# Reshaping a nanobody against a bacterial HD/PDEase domain protein

The surface covered by this nanobody (VHH), on a bacterial HD/PDEase domain-containing protein, combined a helical face, an adjoining proline-rich loop and part of the C-terminal tail. Acidic side chains lay among nonpolar ones across the site. All structures and binding effects described here were computed, and experiments might show otherwise.

Target sequence: MSELTKLAKALDFCVQAHRGQFRDGEAAVPYACHPVEVMLTLRHQAGVTDEEHLCAALLHDTVEDTEVTLLDIRKEFGERVAEIVGEVTRDEPERPEGMDKHEHWMMKTGLFLEEIRGMSWEARMIKLSDRLSNIRESEMTRSGYKLERYRMQTVWILQEIPGETHPGLWDAIAAVIGQDAASVALAPRYPES

Starting binder sequence: QVQLVESGGGLVQAGGSLRLSCAASGFTSRIKMSAWYRQAPGKEREWVAAITSELGIARYADSVKGRFTISRDNAKNTVYLQMNSLKPEDTAVYYCNVYAKARGGGSENYWGQGTQVTVSA

The two are predicted to dock like this:
């Protein structure tokens, strides 16, 4: 018999999966603070009460950043949680020998934008919450070219995820980078071909 | 099963052109990206060009920018490399690479057998 709710199980799983990982710029802050922040944003800022959606938010980096597999997620949390986690897990090819770092970053960004086009509403909500957390951190911890690239990628994401997905989260992300719906619409789009 | 078949290689004089094709078959999963690599005698294999499947985002190694064009036909699962203004240093075996979802999750790289391109002075 389970003594924990599905959400409480997901929190424990998240903390164990990210054990020994830390956020950039603060060696003492456990990485698991990030997926907890993403889940809380979804719950309290976006008003999501769907337990499986919130579980997926807690677990959204486990497959991407740890040894956890989608099969592990499916076994512990069921098919729907595994499907949402699968949608939000970026599939990033390693940089081939001889490929310029900038070209690799552009290619990965293109794949990411293509993945966003295929995402469900649940996956897009997690991506907006995740980007809000990461863009706030990046504004405080990054500078120069790395920050400008991250801001530009954020604009491209806002061009791919309609504001109607969740206007509150969408507007919040735009505001962090000094943008709004009008300026995002006019900004250069991700260069194709 | 999964098969990548390159064609279009051959011998050409410097300044000439060739068009390579790579036909992909047997894939049951979505192809995410296709690429061309090359390996000259005695050298490590190097990346030449890559293209994404949905948006057609193309990227090139510096050594081939402006001379080579990668393209794809999604209906035929075929990727092309148009090589113009060929130089002797482009002489290599050219390999097709496909990045696609594997059955067990995640993605894997798949490779063709290669096609020889020889550019004479």
């Amino acid at each position: 018999m389970s003594e924990l709710t599905k959400l409480a199980k997901a929190l424990d799983f998240c903390v164990q999966a990210h054990r020994g990982q830390f956020r950039d710029g603060e060696a003492a802050v456990p990485y698991a603070c990030h997926p907890v922040e993403v889940m809380l944003t979804l719950r309290h800022q976006a008003g999501v009460t769907d337990e499986e959606h919130l579980c997926a938010a807690l677990l959204h980096d486990t497959v991407e950043d740890t040894e956890v597999t989608l099969l592990d997620i499916r076994k512990e949390f069921g098919e729907r949680v595994a499907e949402i986690v699968g949608e939000v897990t970026r599939d990033e090819p390693e940089r081939p020998e001889g490929m310029d770092k900038h070209e690799h970053w552009m290619m990965k960004t293109g794949l990411f934008l293509e993945e966003i086009r295929g995402m469900s509403w649940e996956a897009r909500m997690i991506k907006l919450s995740d980007r809000l957390s990461n863009i706030r951190e990046s504004e405080m911890t990054r500078s120069g070219y790395k920050l400008e690239r991250y801001r530009m990628q954020t604009v491209w994401i806002l061009q791919e995820i309609p504001g109607e997905t969740h206007p509150g989260l969408w507007d919040a992300i735009a505001a962090v980078i000094g943008q709004d719906a009008a300026s995002v619409a006019l900004a250069p789009r991700y260069p194709e071909s | 099963q999964v098969q990548l078949v390159e064609s279009g290689g051959g011998l050409v004089q410097a300044g000439g052109s060739l068009r390579l094709s790579c036909a992909a078959s047997g894939f049951t999963s979505r192809i995410k990206m296709s690429a061309w690599y090359r390996q000259a005698p005695g050298k490590e294999r190097e990346w030449v060009a890559a293209i994404t499947s949905e948006l057609g985002i193309a990227r090139y190694a510096d050594s081939v920018k402006g001379r080579f064009t990668i393209s794809r036909d999604n209906a035929k699962n075929t990727v092309y490399l148009q090589m113009n203004s060929l130089k002797p240093e482009d002489t290599a075996v050219y390999y097709c690479n496909v990045y696609a979802k594997a059955r067990g999750g995640g993605s894997e790289n798949y490779w063709g057998q290669g096609t020889q391109v020889t550019v004479s002075a």

Residues are numbered sequentially along each chain, without an antibody numbering scheme. In the starting model, the binder's CDR2 lay along the target's helical face, from Glu103 to Arg117, and reached Tyr190 and Glu192 in the tail. In CDR1, binder Lys32 formed salt bridges with target Asp91 and Glu115, while binder Met33 rested against target Pro93 and Met107. CDR3 also engaged target Asp91, through Tyr99 and Ser107.

Each trial made one mutation in the working design, meaning the best binder so far, and was compared with it.

## CDR2 along the helical face

In trial 1, p.Ile51Thr left predicted binding level with that of the working design. Binder Ile51 had only grazed target Met107, and the smaller, more polar threonine made no lasting contact. With so little interaction at stake, the position seemed to matter little, and isoleucine stayed.

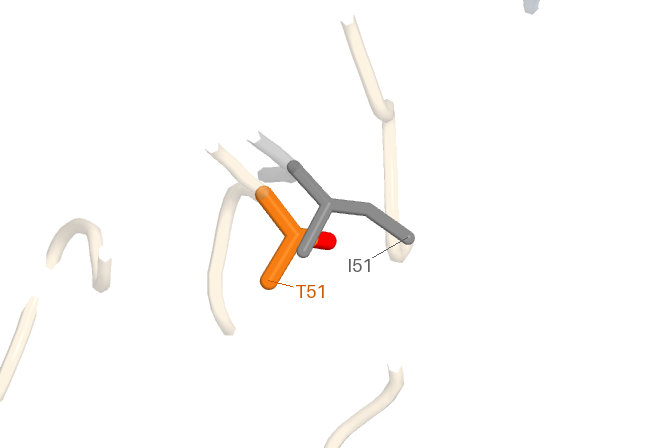
Close-up of p.Ile51Thr, with the old side chain gray and the new one orange; target residues, blue in these views, are too distant to appear. The close-ups each come from a single predicted structure, whose polar contacts are dashed; some don't hold up in repeat predictions, and the text doesn't count them.

After p.Glu54Gln in trial 2, the binder was predicted to hold the target about as tightly as the working design did. Binder Glu54 sat near the like charge of target Glu114, and glutamine removed that pairing while keeping the packing and the backbone hydrogen bond. The apparent repulsion may have cost little, and the mutation was not retained.

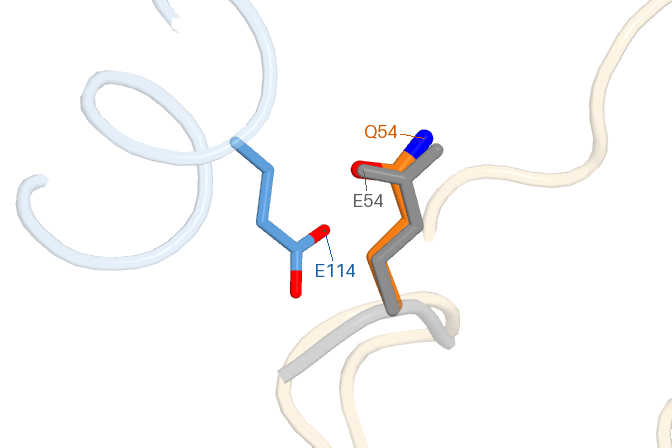
Close-up of p.Glu54Gln with target Glu114.

Trial 3 set p.Thr52Arg against the working design, and predicted binding was weaker. Binder Thr52 had packed against target Leu111 and hydrogen-bonded to Glu114. Arginine can pair with glutamate, but this variant could not be placed reliably on the target, so its contacts were unknown. The long side chain may have been too large for the space.

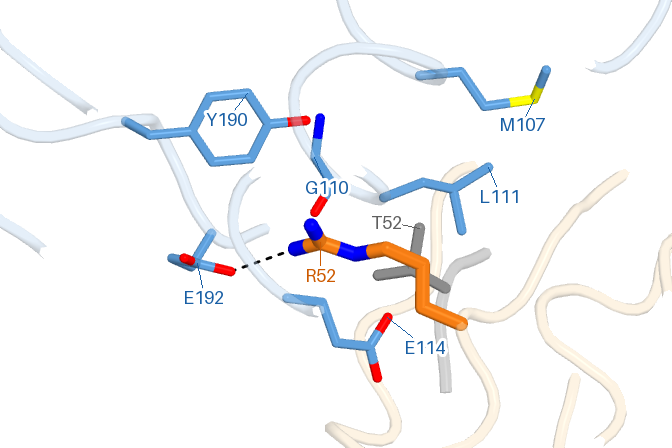
Close-up of p.Thr52Arg with target Met107, Gly110, Leu111, Glu114, Tyr190 and Glu192.

## CDR3 and CDR2 around target Asp91 and Glu114

Compared with the working design, the binder carrying p.Gly106Lys in trial 4 showed a predicted gain in affinity. Binder Gly106 had made no persistent contact, whereas lysine lay against target Val63 and hydrogen-bonded to its backbone. Next door, binder Ser107 gained a backbone hydrogen bond to target Asp91. Lysine's long, amine-tipped chain plausibly gave CDR3 a new foothold, and this variant became the working design.

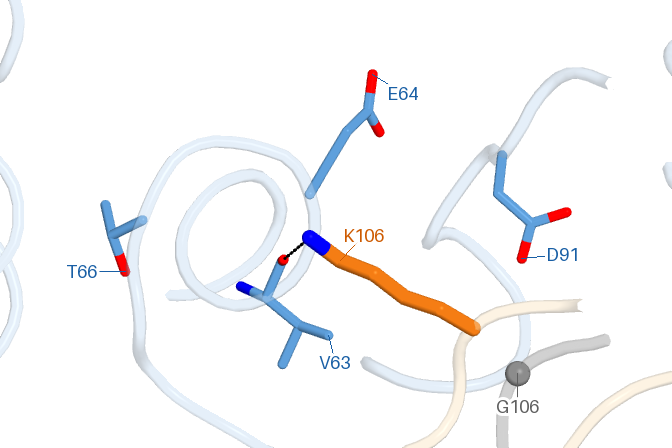
Close-up of p.Gly106Lys with target Val63, Glu64, Thr66 and Asp91.

In trial 5, p.Glu54Lys lowered predicted binding relative to the new working design. Lysine still touched target Glu114 but formed no salt bridge, and the backbone hydrogen bond disappeared. Binder Thr52 also lost its packing on target Leu111, although framework Trp47 gained a main-chain hydrogen bond with target Glu97. Since glutamine had kept the bond to Glu114 and was tolerated, the seating of the loop probably mattered more than its charge here.

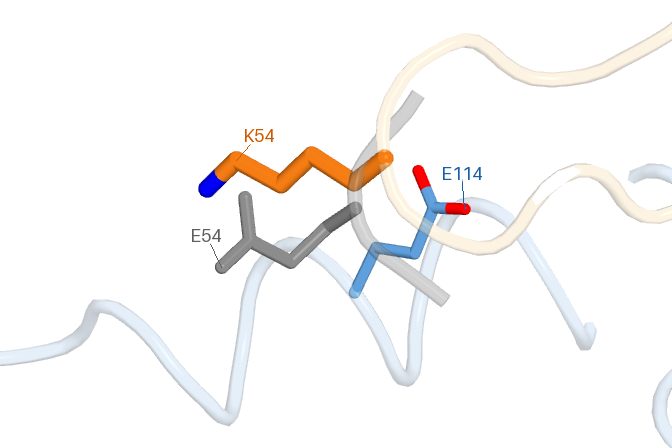
Close-up of p.Glu54Lys with target Glu114.

After p.Ser107Arg in trial 6, the modelled binder held on more loosely than the working design. Binder Ser107 had nestled against target Asp91, hydrogen-bonding through both side chain and backbone. Arginine gave this up and bonded to the backbone of target Arg90 instead. Binder Lys101 gained a bond to the backbone of target Thr89, but Lys106 lost its bond to target Val63. A close fit to the aspartate seemed more valuable than an opposite charge.

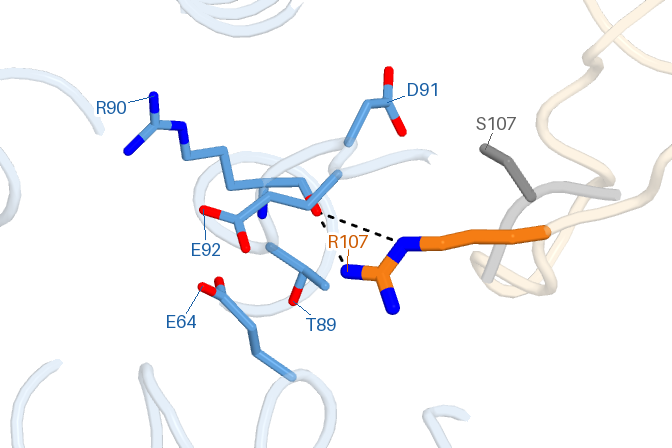
Close-up of p.Ser107Arg with target Glu64, Thr89, Arg90, Asp91 and Glu92.

In trial 7, p.Tyr99Pro was computed to bind more weakly than the working design. Binder Tyr99 had packed on target Pro93 and hydrogen-bonded to the backbone of Glu92. Proline, which lacks the aromatic ring and hydroxyl and restricts the main chain, only brushed target Glu94. The binder shifted on the target, and its Ser107 stopped hydrogen-bonding to target Asp91, suggesting that tyrosine helped position CDR3.

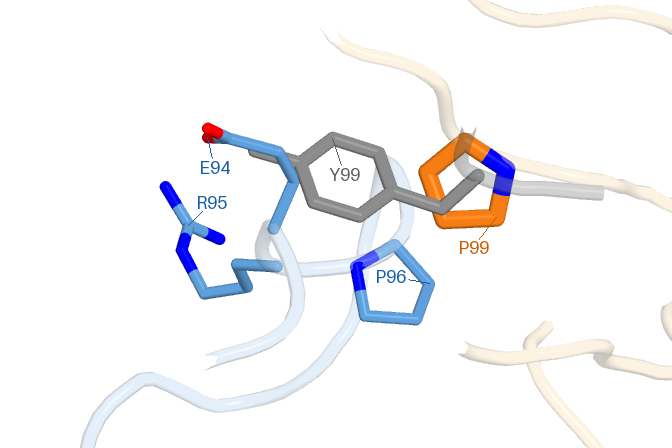
Close-up of p.Tyr99Pro with target Glu94, Arg95 and Pro96, the old binder laid onto the new pose.

Relative to the working design, the p.Thr52Val binder of trial 8 showed a predicted loss of affinity. Valine resembles threonine in shape but has a methyl in place of the hydroxyl. It kept the packing on target Leu111, which binder Lys32 now also touched, but lost the hydrogen bond to target Glu114. Binder Leu55, Lys106 and Ser107 each lost hydrogen bonding too, so the hydroxyl may have helped seat more than its own residue.

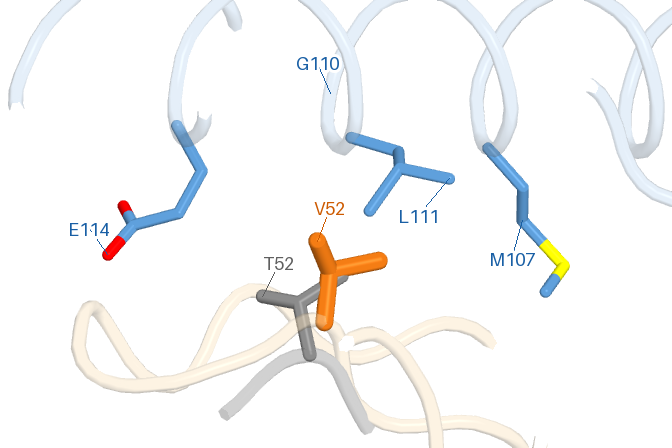
Close-up of p.Thr52Val with target Met107, Gly110, Leu111 and Glu114.

In trial 9, p.Ser107Asn brought predicted binding below that of the working design. Asparagine preserved the packing and side-chain hydrogen bond with target Asp91, but not the backbone bond. Binder Lys32 lost its salt bridge to that aspartate, and binder Lys106 its bond to target Val63. Even a modest increase in size appeared to unsettle this cluster.

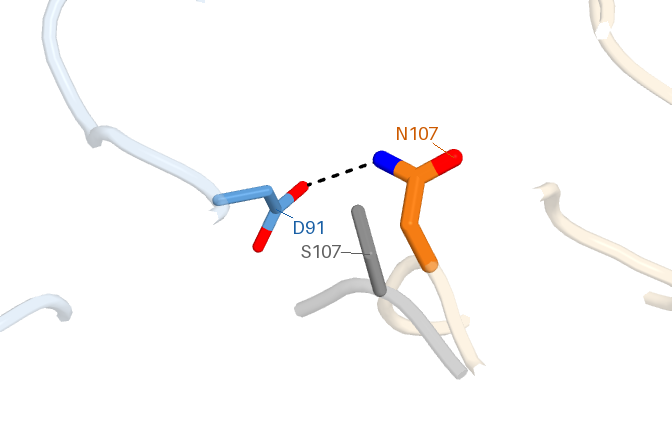
Close-up of p.Ser107Asn with target Asp91.

After p.Thr52Asn in trial 10, the binder was predicted to grip far more loosely than the working design. No dependable binding pose emerged to show what replaced threonine's contacts with target Leu111 and Glu114. Read alongside arginine and valine, the result suggested that the site favored a compact, branched shape and a hydroxyl together.

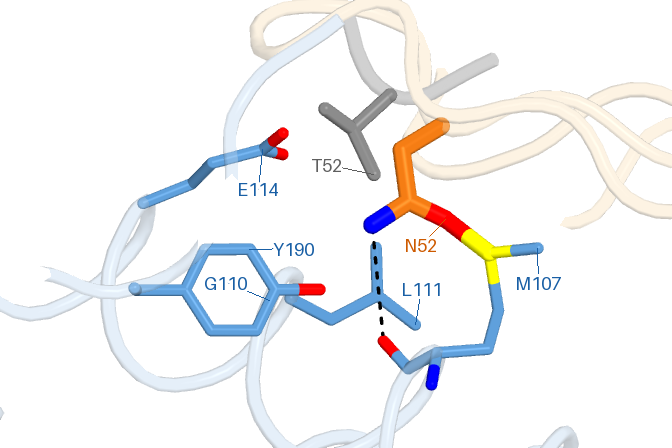
Close-up of p.Thr52Asn with target Met107, Gly110, Leu111, Glu114 and Tyr190.

## Neighboring positions in CDR3 and CDR2

In trial 11, p.Gly104Asp and the working design were roughly equivalent in predicted binding. Binder Gly104 had skimmed target Val63, Thr69 and Leu70, and aspartate skimmed only the latter two. The added carboxylate found no partner and apparently caused no clash, so glycine remained.

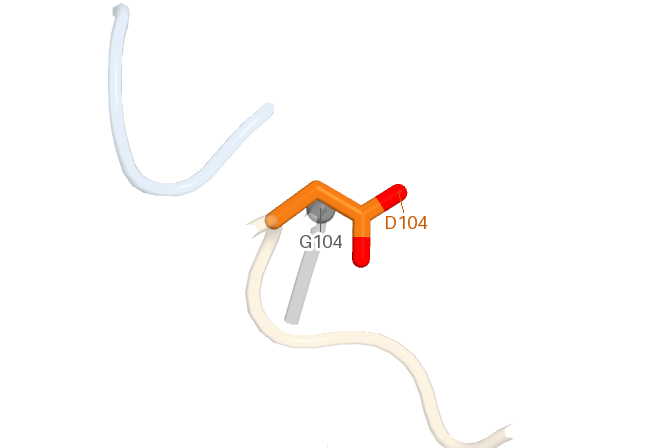
Close-up of p.Gly104Asp, with no target residue near enough to be drawn.

Compared with the working design, the p.Lys101Asn binder of trial 12 showed essentially no change in predicted affinity. Binder Lys101 had hydrogen-bonded to the backbone of target Gly86, whereas the shorter asparagine made no regular contact. A bond at the tip of a flexible side chain may have contributed little. Lysine was kept.

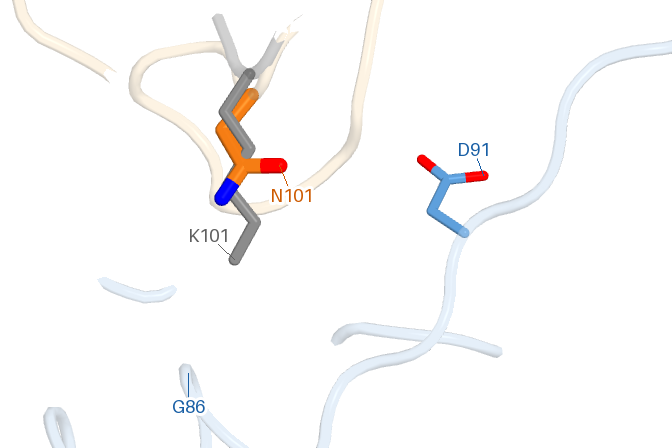
Close-up of p.Lys101Asn with target Gly86 and Asp91.

In trial 13, p.Ser53Met left predicted binding flat against the working design and was not adopted. Serine and methionine alike made only glancing contact with target Glu114, so the extra bulk added no real packing. Binder Glu54 lost its backbone hydrogen bond to Glu114 without evident penalty, which cautioned against blaming that bond alone for the p.Glu54Lys result.

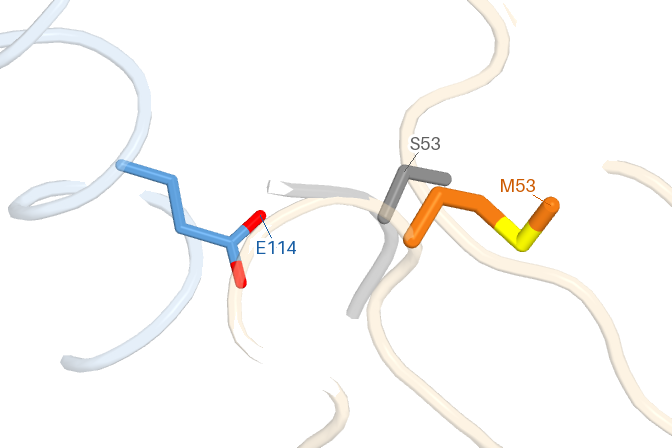
Close-up of p.Ser53Met with target Glu114.

After p.Ser107Lys in trial 14, the binder's predicted hold was much looser than the working design's. Serine had fitted closely against target Asp91, but the lysine variant's placement was too uncertain for its contacts to be read. Arginine, asparagine and lysine had all fared worse than serine, consistent with a site that had little spare room, whatever the charge.

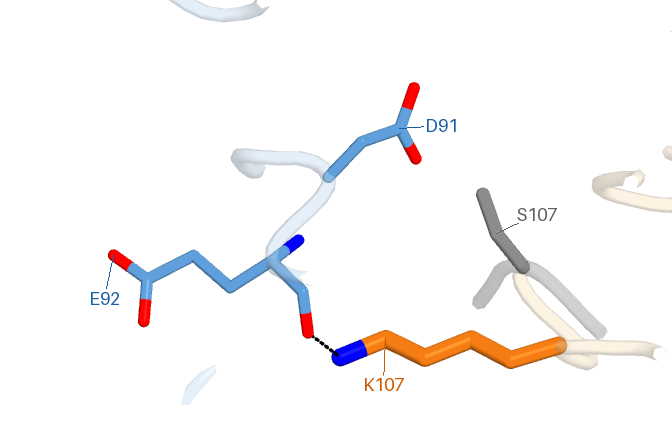
Close-up of p.Ser107Lys with target Asp91 and Glu92.

## The helix, the tail and the edge of CDR3

In trial 15, p.Leu55Phe was predicted to bind far more strongly than the working design. Binder Leu55 had packed on target Glu114 and Arg117. Phenylalanine kept those contacts and the backbone hydrogen bond to Glu114, while extending to target Gly110, Leu113 and Tyr190. Its broad ring probably filled the space between helix and tail more completely. Binder Ile57 and Tyr99 gained packing on target Pro191 and Glu92, respectively, although binder Thr52 lost its hydrogen bond to Glu114. This variant became the working design.

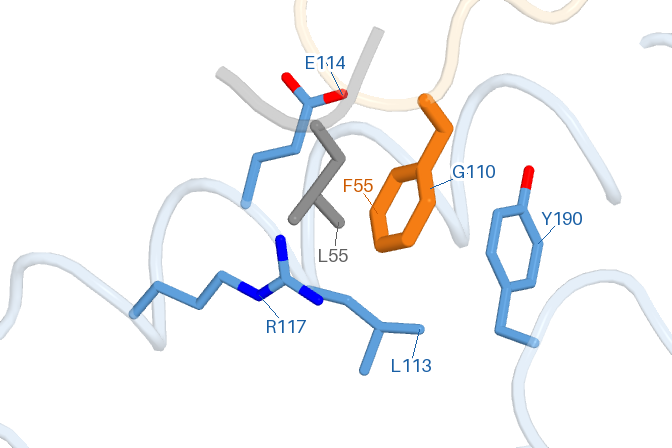
Close-up of p.Leu55Phe with target Gly110, Leu113, Glu114, Arg117 and Tyr190.

Compared with that working design, the binder carrying p.Arg59Tyr in trial 16 showed a large predicted gain in affinity. Binder Arg59 had packed on target Glu103 and Met107, its initial salt bridge to Glu103 no longer evident. Tyrosine kept this packing and added target Met99, plausibly because aromatic rings sit well against methionines. Binder Thr52 regained its bond to target Glu114, and binder Phe55 picked up packing on target Glu192 and a main-chain hydrogen bond with Ser193. Some packing by binder Trp47, Thr52 and Ile57 was lost. The mutation was carried forward.

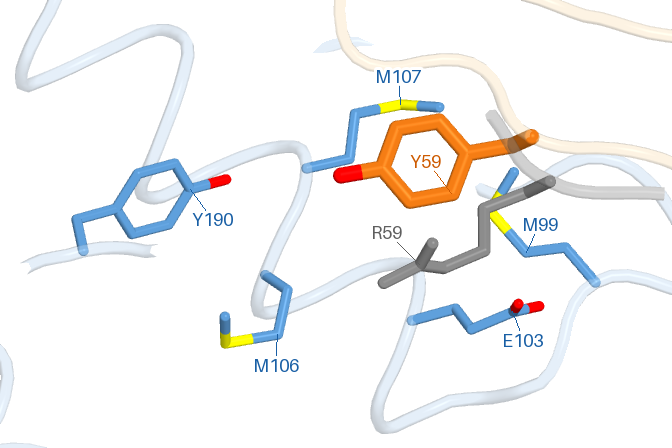
Close-up of p.Arg59Tyr with target Met99, Glu103, Met106, Met107 and Tyr190.

In trial 17, p.Gly105Glu reduced predicted binding relative to the working design. Binder Gly105 had lightly touched target Val63, Leu70, Thr89 and Asp91, whereas glutamate packed on Leu70 and formed a salt bridge with Arg74. Binder Lys32 and Trp47 also gained contacts. However, binder Thr52 and Lys101 lost their hydrogen bonds to target Glu114 and Gly86, binder Ile57 left target Tyr190, and binder Glu54 again approached the like charge of Glu114. These scattered costs may have outweighed the new salt bridge.

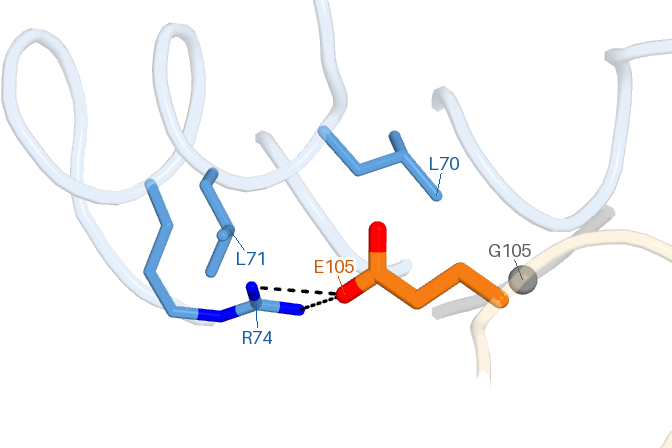
Close-up of p.Gly105Glu with target Leu70, Leu71 and Arg74, the old binder laid onto the new pose.

## The interface as a whole

The best design combined p.Gly106Lys, p.Leu55Phe and p.Arg59Tyr. It was predicted to bind far better than the starting nanobody, with a confidently modelled interface.

Final binder sequence: QVQLVESGGGLVQAGGSLRLSCAASGFTSRIKMSAWYRQAPGKEREWVAAITSEFGIAYYADSVKGRFTISRDNAKNTVYLQMNSLKPEDTAVYYCNVYAKARGGKSENYWGQGTQVTVSA

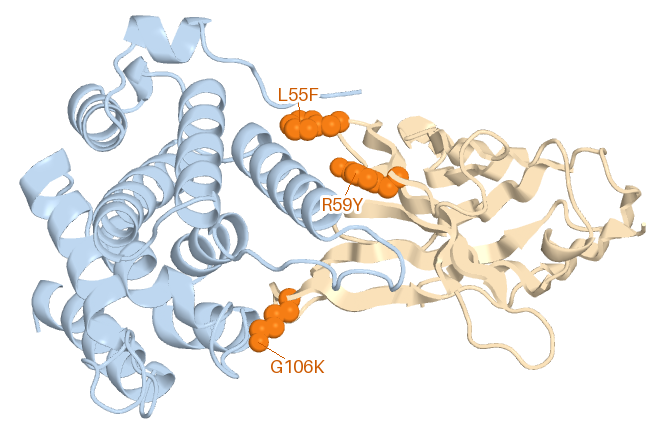
The whole final complex, with the target pale blue, the binder pale orange and the side chains that differ from the start as orange spheres.

The predictions favored aromatic side chains in CDR2: phenylalanine at binder position 55, between the target's helix and tail, and tyrosine at 59, against target Met99 and Met107. In CDR3 they favored tyrosine over proline at 99, beside target Pro93, and lysine at 106, which in the final model packed on target Val63 and Glu64 and bonded to the backbone of Thr66. Small hydroxyl-bearing residues were preferred at binder positions 52 and 107, facing target Glu114 and Asp91. Binder Lys32 and Met33 contacted the target in both the first and final models but were never varied, while positions 51, 53, 101 and 104 each tolerated the one substitution tried.

The predictions argued against enlarging binder Thr52 or Ser107, removing the hydroxyl at 52, or adding charge merely because an opposite charge lay nearby, as with lysine at 54 or glutamate at 105. On this acidic surface, they favored close packing and well-placed hydrogen bonds over simple charge matching.